Client: A lone tyrosine sits in this largely helical site on NusB, the transcription antitermination factor from Erysipelothrix sp.

The target sequence is: MIRQNERENAMIYLYQMLVKAEAKIEDILGDDGLLSDDFSGVIDNVLENIRNYRTLLDQQLIDWTFERLGFIEQAILLLALAEQKVLDTPKSVIIDEAIILSKKFSDEDSYKLVNATLDKVIQ

The starting nanobody, numbered sequentially like the target, is: QVQLQESGGGLVQAGGSLRLSCAASGISIINNQLAWYRQTPGKQRERIAIITLTDIIDYVDSVKGRFTISRDDAKNTMYLQMNSLIPEDTAVYYCNLAKLSSRGVTEFWGRGTQVTVSS

The predicted pose of the binder on its target:
Amino acid sequence: MIRQNERENAMIYLYQMLVKAEAKIEDILGDDGLLSDDFSGVIDNVLENIRNYRTLLDQQLIDWTFERLGFIEQAILLLALAEQKVLDTPKSVIIDEAIILSKKFSDEDSYKLVNATLDKVIQ
Amino acid sequence: QVQLQESGGGLVQAGGSLRLSCAASGISIINNQLAWYRQTPGKQRERIAIITLTDIIDYVDSVKGRFTISRDDAKNTMYLQMNSLIPEDTAVYYCNLAKLSSRGVTEFWGRGTQVTVSS
């Protein structure tokens, strides 16, 4: 469960970055030591590849575009995709943990979209 | 070493147009927030146009419909097309690149280019 807390902190950090980028916020402080080294690397990977990851995720969404998702769902999906590439975490673990995050932080039924999307994009 | 270099400023008559360019070196404009700011003497620097990390484009009301921010990723350059200029647009214009990371936001600024709109 230590890894679960690291994922929660990383998801929250990424969520704040997505919100601030859209809201044109001028001053975002760093993580103040809340991100683990592993998940600092995952966050950097998301931000360095965000256009590519948005395209990959957008291709798999049914009746939705990535930009229409809430920022929590966006953060969960981006984090999961980057974790696979950076930490080589098994697909089943990534999906299970993303569902947990979705149930904790997002709408009641959002986990179904998260599960379906990640099942298609994670190899 | 990151550098942003503006060009295209100058003197123009009211109603005229200018196109500002900002060439980046040492950093890619891809996956970064891009913005134009302007500053008149005695006032705070104002962000007038932005392309967000998620490709949302927005403007302050005073320039909407007249100014257009754009980017050319192949040339690593951002632009500001300024049409229907009025004397109130006279200012120093700065390009800005904001890089988001796990360590927060790092901003890079150009040196600024003067735009002067005569009546």

Consultant: Every structure and binding effect here is computed, not measured. Each mutant is compared with the parent sequence, the best design so far.

Client: What about Q to M at position 33 with D to T at position 55?

Consultant: Predicted binding is reduced. In CDR1, M33 rests on the target's A21 and I25, where glutamine only grazed A21. In CDR2, T55 trades a salt bridge with the target's R51 for a hydrogen bond to R54, which may cost more than methionine adds.

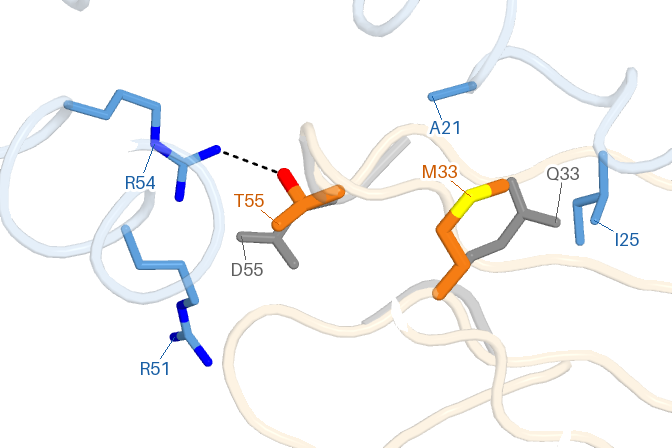
Q33M and D55T near target A21, I25, R51 and R54, with old side chains gray, new ones orange and target residues blue. In every panel, a dashed line is a polar contact in that particular model; the text goes by what most predictions agree on, which may be fewer bonds.

Client: S to P at position 101 and V to I at position 105?

Consultant: This is predicted to be very harmful, leaving no reliable pose. In the parent's CDR3, the S101 backbone hydrogen-bonds to the target's Y13, and V105 touches I28. Proline, rigid and lacking a backbone NH, may distort the loop.

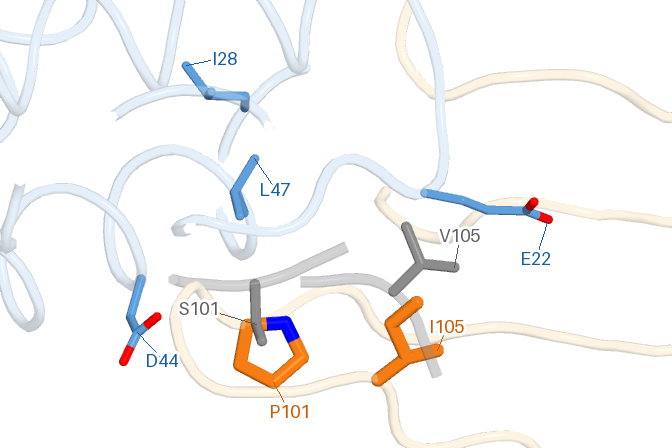
S101P and V105I with target E22, I28, D44 and L47.

Client: I to F at position 50, again with V to I at position 105?

Consultant: Predicted binding is essentially unchanged. Position 50 goes from no consistent contact to skimming the target's E22 and A23, while I105 leaves I28 and brushes M17. That tolerance points to proline as the previous mutant's problem.

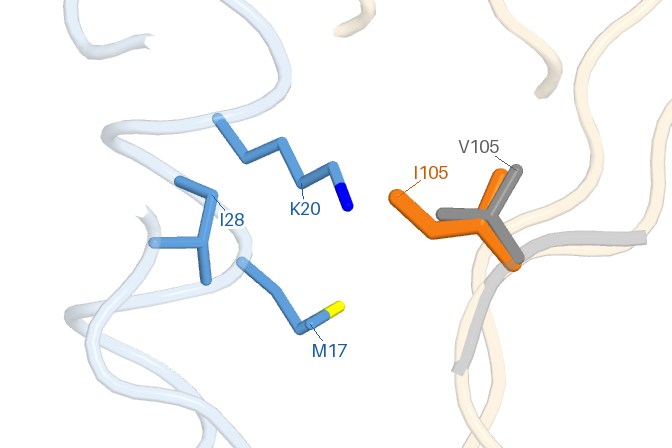
V105I with target M17, K20 and I28.

Client: S to E at position 102 and R to Q at position 103?

Consultant: These are predicted to diminish binding sharply, and the pose becomes uncertain. The parent's S102 nestles against the target's S40 and I43 and hydrogen-bonds to Y13 and D44, whereas R103 makes only glancing contact. Glutamate probably crowds this spot and repels D44.

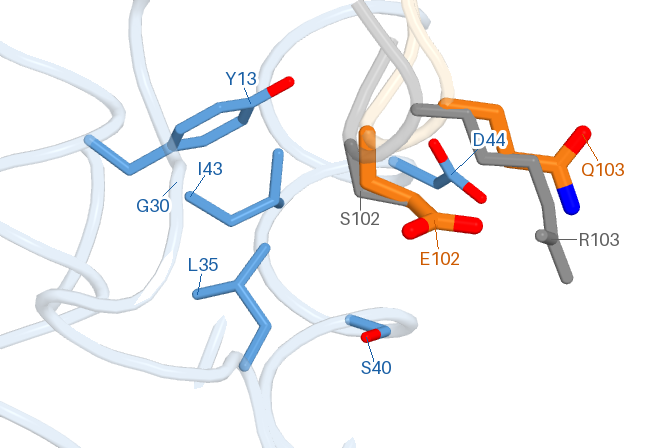
S102E and R103Q with target Y13, S40, I43 and D44.

Client: D to T at position 55 with S to L at position 102?

Consultant: Predicted binding is greatly reduced, with no trustworthy placement. T55 allowed a pose earlier, so suspicion falls on leucine, which is bulkier than serine and has no hydroxyl for the target's D44.

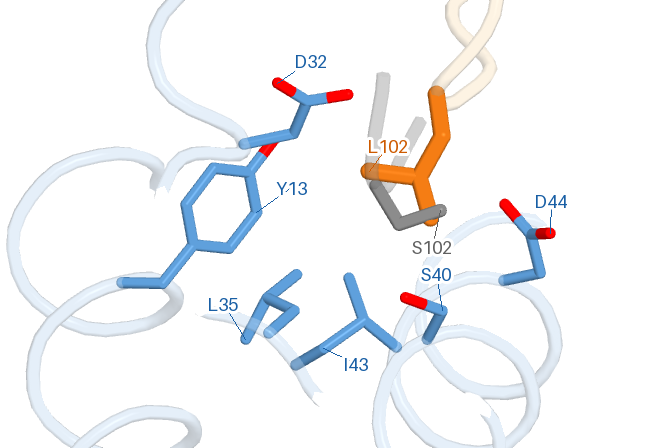
S102L with target Y13, S40, I43 and D44.

Client: L to F at position 53 and V to I at position 105?

Consultant: The pair is predicted to boost binding and becomes the parent sequence. In CDR2, L53 touched the target's A21 and I50; F53 also reaches M17, L18 and L47. Position 105 stays on the target's I28, so the ring filling a hydrophobic patch is the likelier cause.

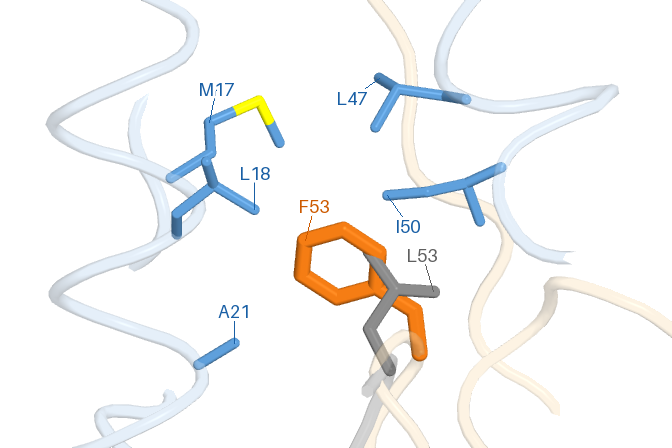
L53F with target M17, L18, A21, L47 and I50.

Client: F to E at position 53 and D to W at position 55?

Consultant: Predicted binding is much reduced. E53 withdraws from the hydrophobic patch, which presumably suits a charge poorly. W55 lies against the target's R51 but cannot form aspartate's salt bridge.

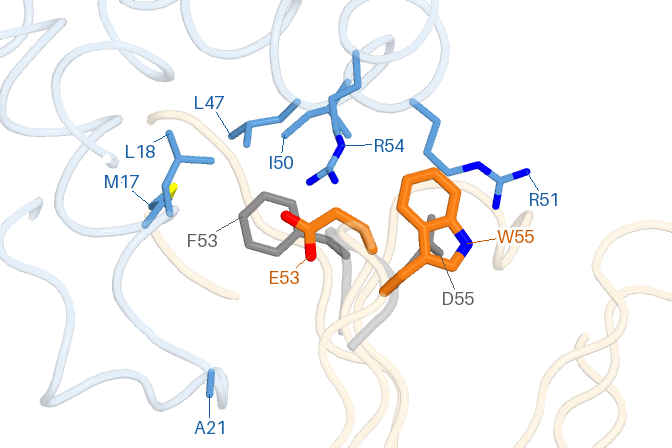
F53E and D55W with target M17, L18, L47, I50 and R51.

Client: T to V at position 54 and L to M at position 100?

Consultant: They are predicted to be harmless, without being helpful. V54 leans on the target's R54, which threonine only brushed. M100 keeps leucine's contacts with the target's M17 and I28 and adds L47. Extra contact alone does not displace the parent.

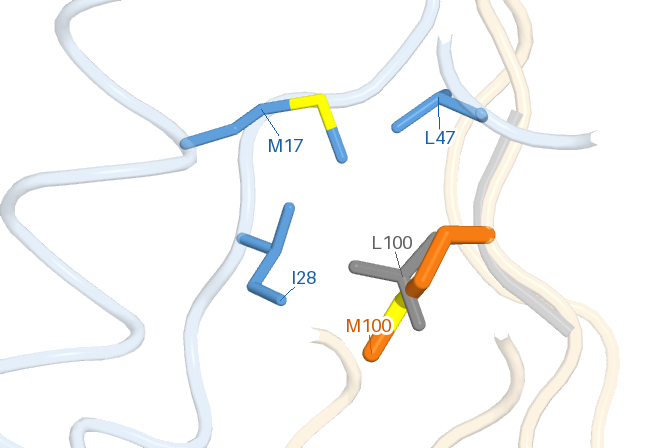
L100M with target M17, I28 and L47.

Client: F to Y at position 53 and D to Q at position 55?

Consultant: This mutant is predicted to diminish binding greatly. Y53 hydrogen-bonds to the backbone of the target's L47 but loses M17 and L18. Neutral Q55 gives up the R51 salt bridge. Either could be responsible.

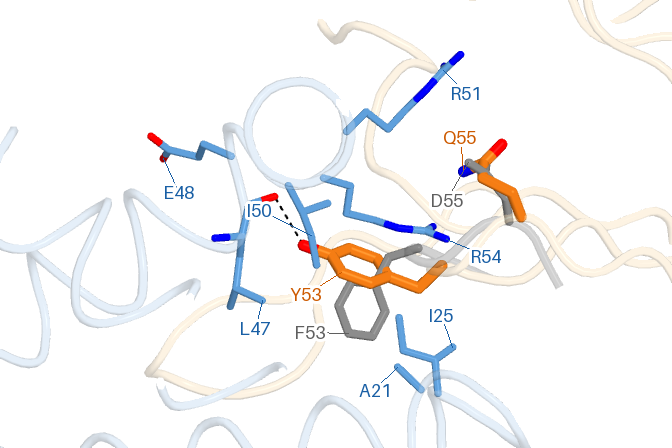
F53Y and D55Q with target A21, L47, I50 and R51.

Client: D to G at position 55 and D to E at position 58?

Consultant: Together they are predicted to be very harmful. In CDR2, the parent's D55 and D58 pair with the target's R51 and K24. Glycine makes no lasting contact, and E58 hardly reaches K24 despite keeping its charge.

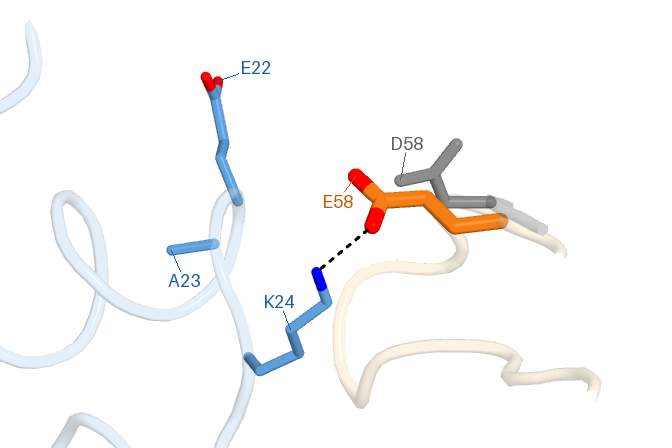
D58E with target E22, A23 and K24.

Client: T to S at position 54 and D to I at position 55?

Consultant: Predicted binding is reduced by a wide margin. S54 touches the target lightly, as threonine did. I55 offers the target's R51 only nonpolar contact, so the missing charge is the likelier explanation.

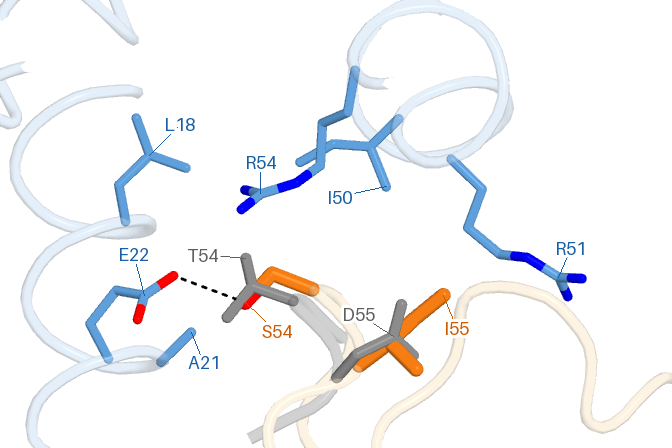
T54S and D55I with target A21, E22, R51 and R54.

Client: D to F at position 55 and D to E at position 58?

Consultant: The combination is predicted to be harmful. F55 lies against the target's R51 and R54, and E58 loses K24. Both salt bridges go, though the ring may compensate partly, since the drop is smaller than with glycine.

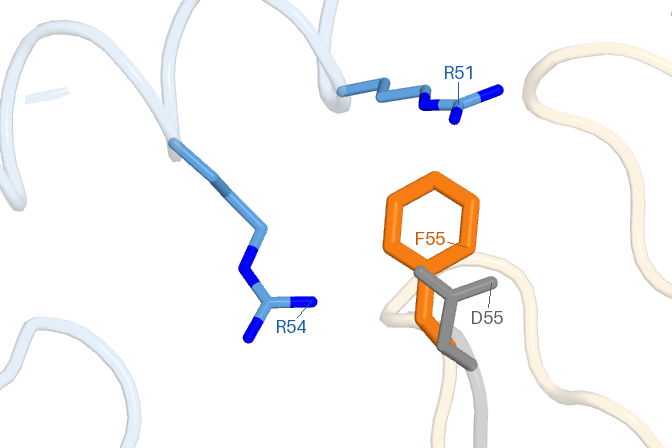
D55F with target R51 and R54.

Client: R to P at position 103 and G to A at position 104?

Consultant: These are predicted to diminish binding severely, and no dependable pose emerges. The original residues only skim the target around Y13 and G30, so contacts explain little. Adding proline and removing glycine may restrict the shape of CDR3.

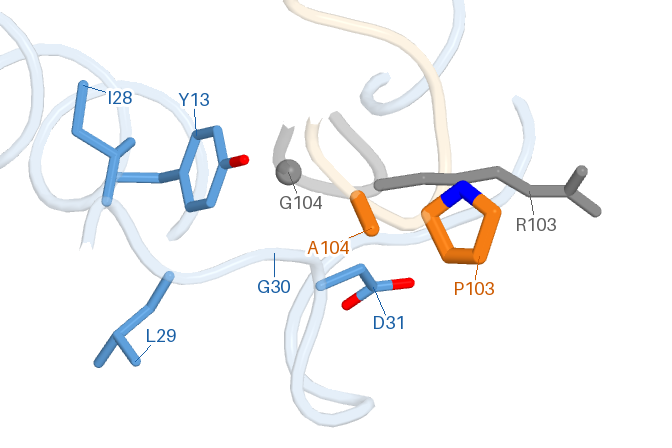
R103P and G104A, laid onto the parent's pose, with target Y13, I28, L29, G30 and D31.

Client: D to E at position 55 and I to V at position 105?

Consultant: Predicted binding is improved, and both carry into the parent sequence. E55 keeps the salt bridge with the target's R51, and the restored V105 still touches I28. The binder's I30 replaces N31 in resting against R51. Glutamate's longer reach may help, but neither substitution is tested alone.

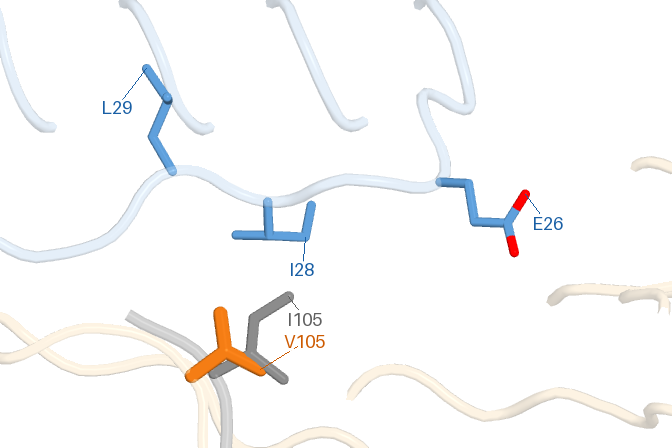
I105V with target E26, I28 and L29.

Client: N to D at position 31 and F to Y at position 53?

Consultant: This pair is predicted to diminish binding. In CDR1, D31 keeps a hydrogen bond to the backbone of the target's R51 but loses the one to E48, and brings a negative charge beside that acid. Y53 again gives up the target's M17 and L18.

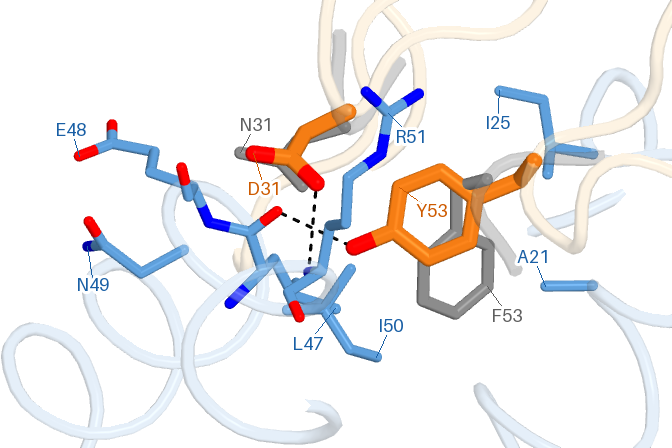
N31D and F53Y with target L47, E48, I50 and R51.

Client: T to V at position 52 and L to Y at position 100?

Consultant: Predicted binding is about the same, so the parent stays. V52 loosens threonine's contact with the target's A21, and Y100 exchanges M17 for L29 while keeping I28. Position 100 seems accommodating.

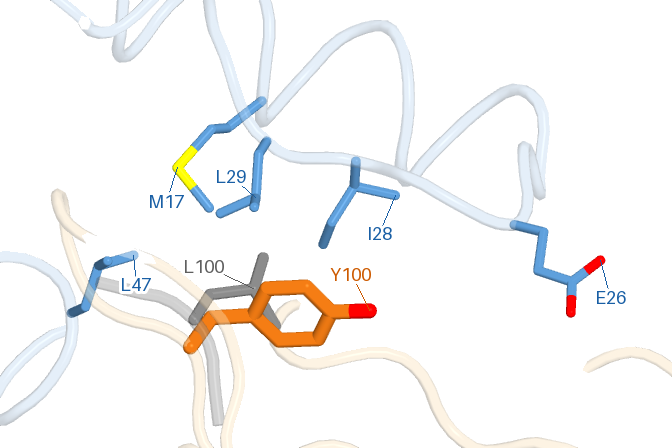
L100Y with target M17, I28 and L29.

Client: L to V at position 100 and S to G at position 101?

Consultant: They are predicted to be helpful, and both are kept. V100 only grazes the target's M17 and I28, where leucine sat firmly, and G101 loses the backbone hydrogen bond to Y13. These contacts do not explain the gain; a smaller, more flexible stretch may let CDR3 settle better.

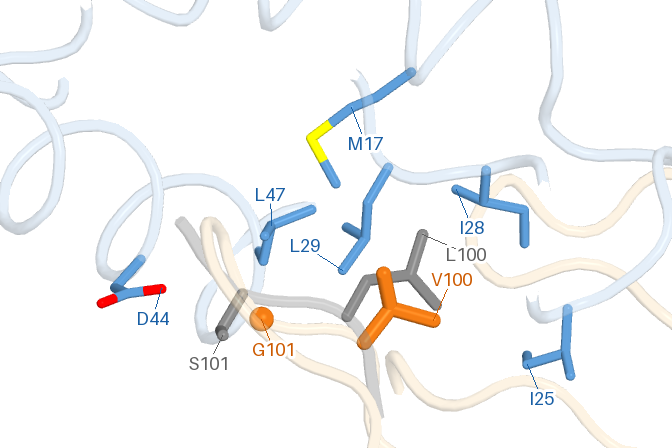
L100V and S101G with target M17, I28, L29, D44 and L47.

Client: Which design is best overall?

Consultant: That last mutant, carrying F53, E55, V100 and G101. Its predicted binding is greatly improved over the start, and its modelled interface is confident.

Its sequence is: QVQLQESGGGLVQAGGSLRLSCAASGISIINNQLAWYRQTPGKQRERIAIITFTEIIDYVDSVKGRFTISRDDAKNTMYLQMNSLIPEDTAVYYCNLAKVGSRGVTEFWGRGTQVTVSS

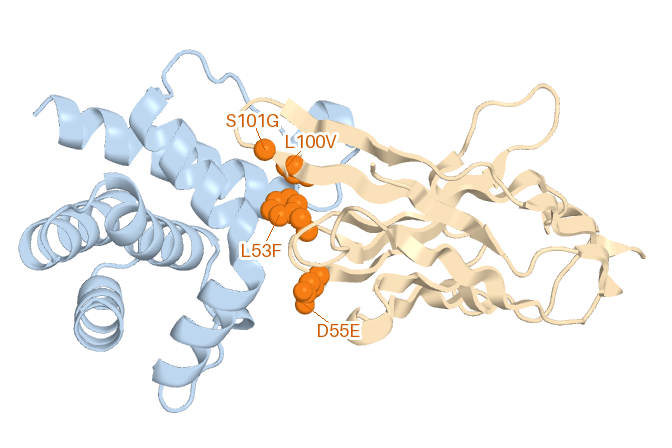
The final complex, with the target pale blue, the binder pale orange and side chains that differ from the start as orange spheres.

Client: What does this target want from a binder?

Consultant: The predictions favor phenylalanine at binder position 53, against the target's M17, A21, L47 and I50, and an acid at 55 for R51. They favor asparagine at 31 for the target's E48 and R51 backbone, and a small serine at 102 among Y13, S40 and D44. In the final model, the binder's R103 also pairs with the target's D32 and D37, and V105 covers I25 and L29.

Position 100 accepts varied hydrophobic side chains and does best as valine beside glycine. With the caveat that substitutions come in pairs, the predictions argue against a charge or hydroxyl at 53, a neutral residue at 55, bulk at 102, and proline at 101 or 103.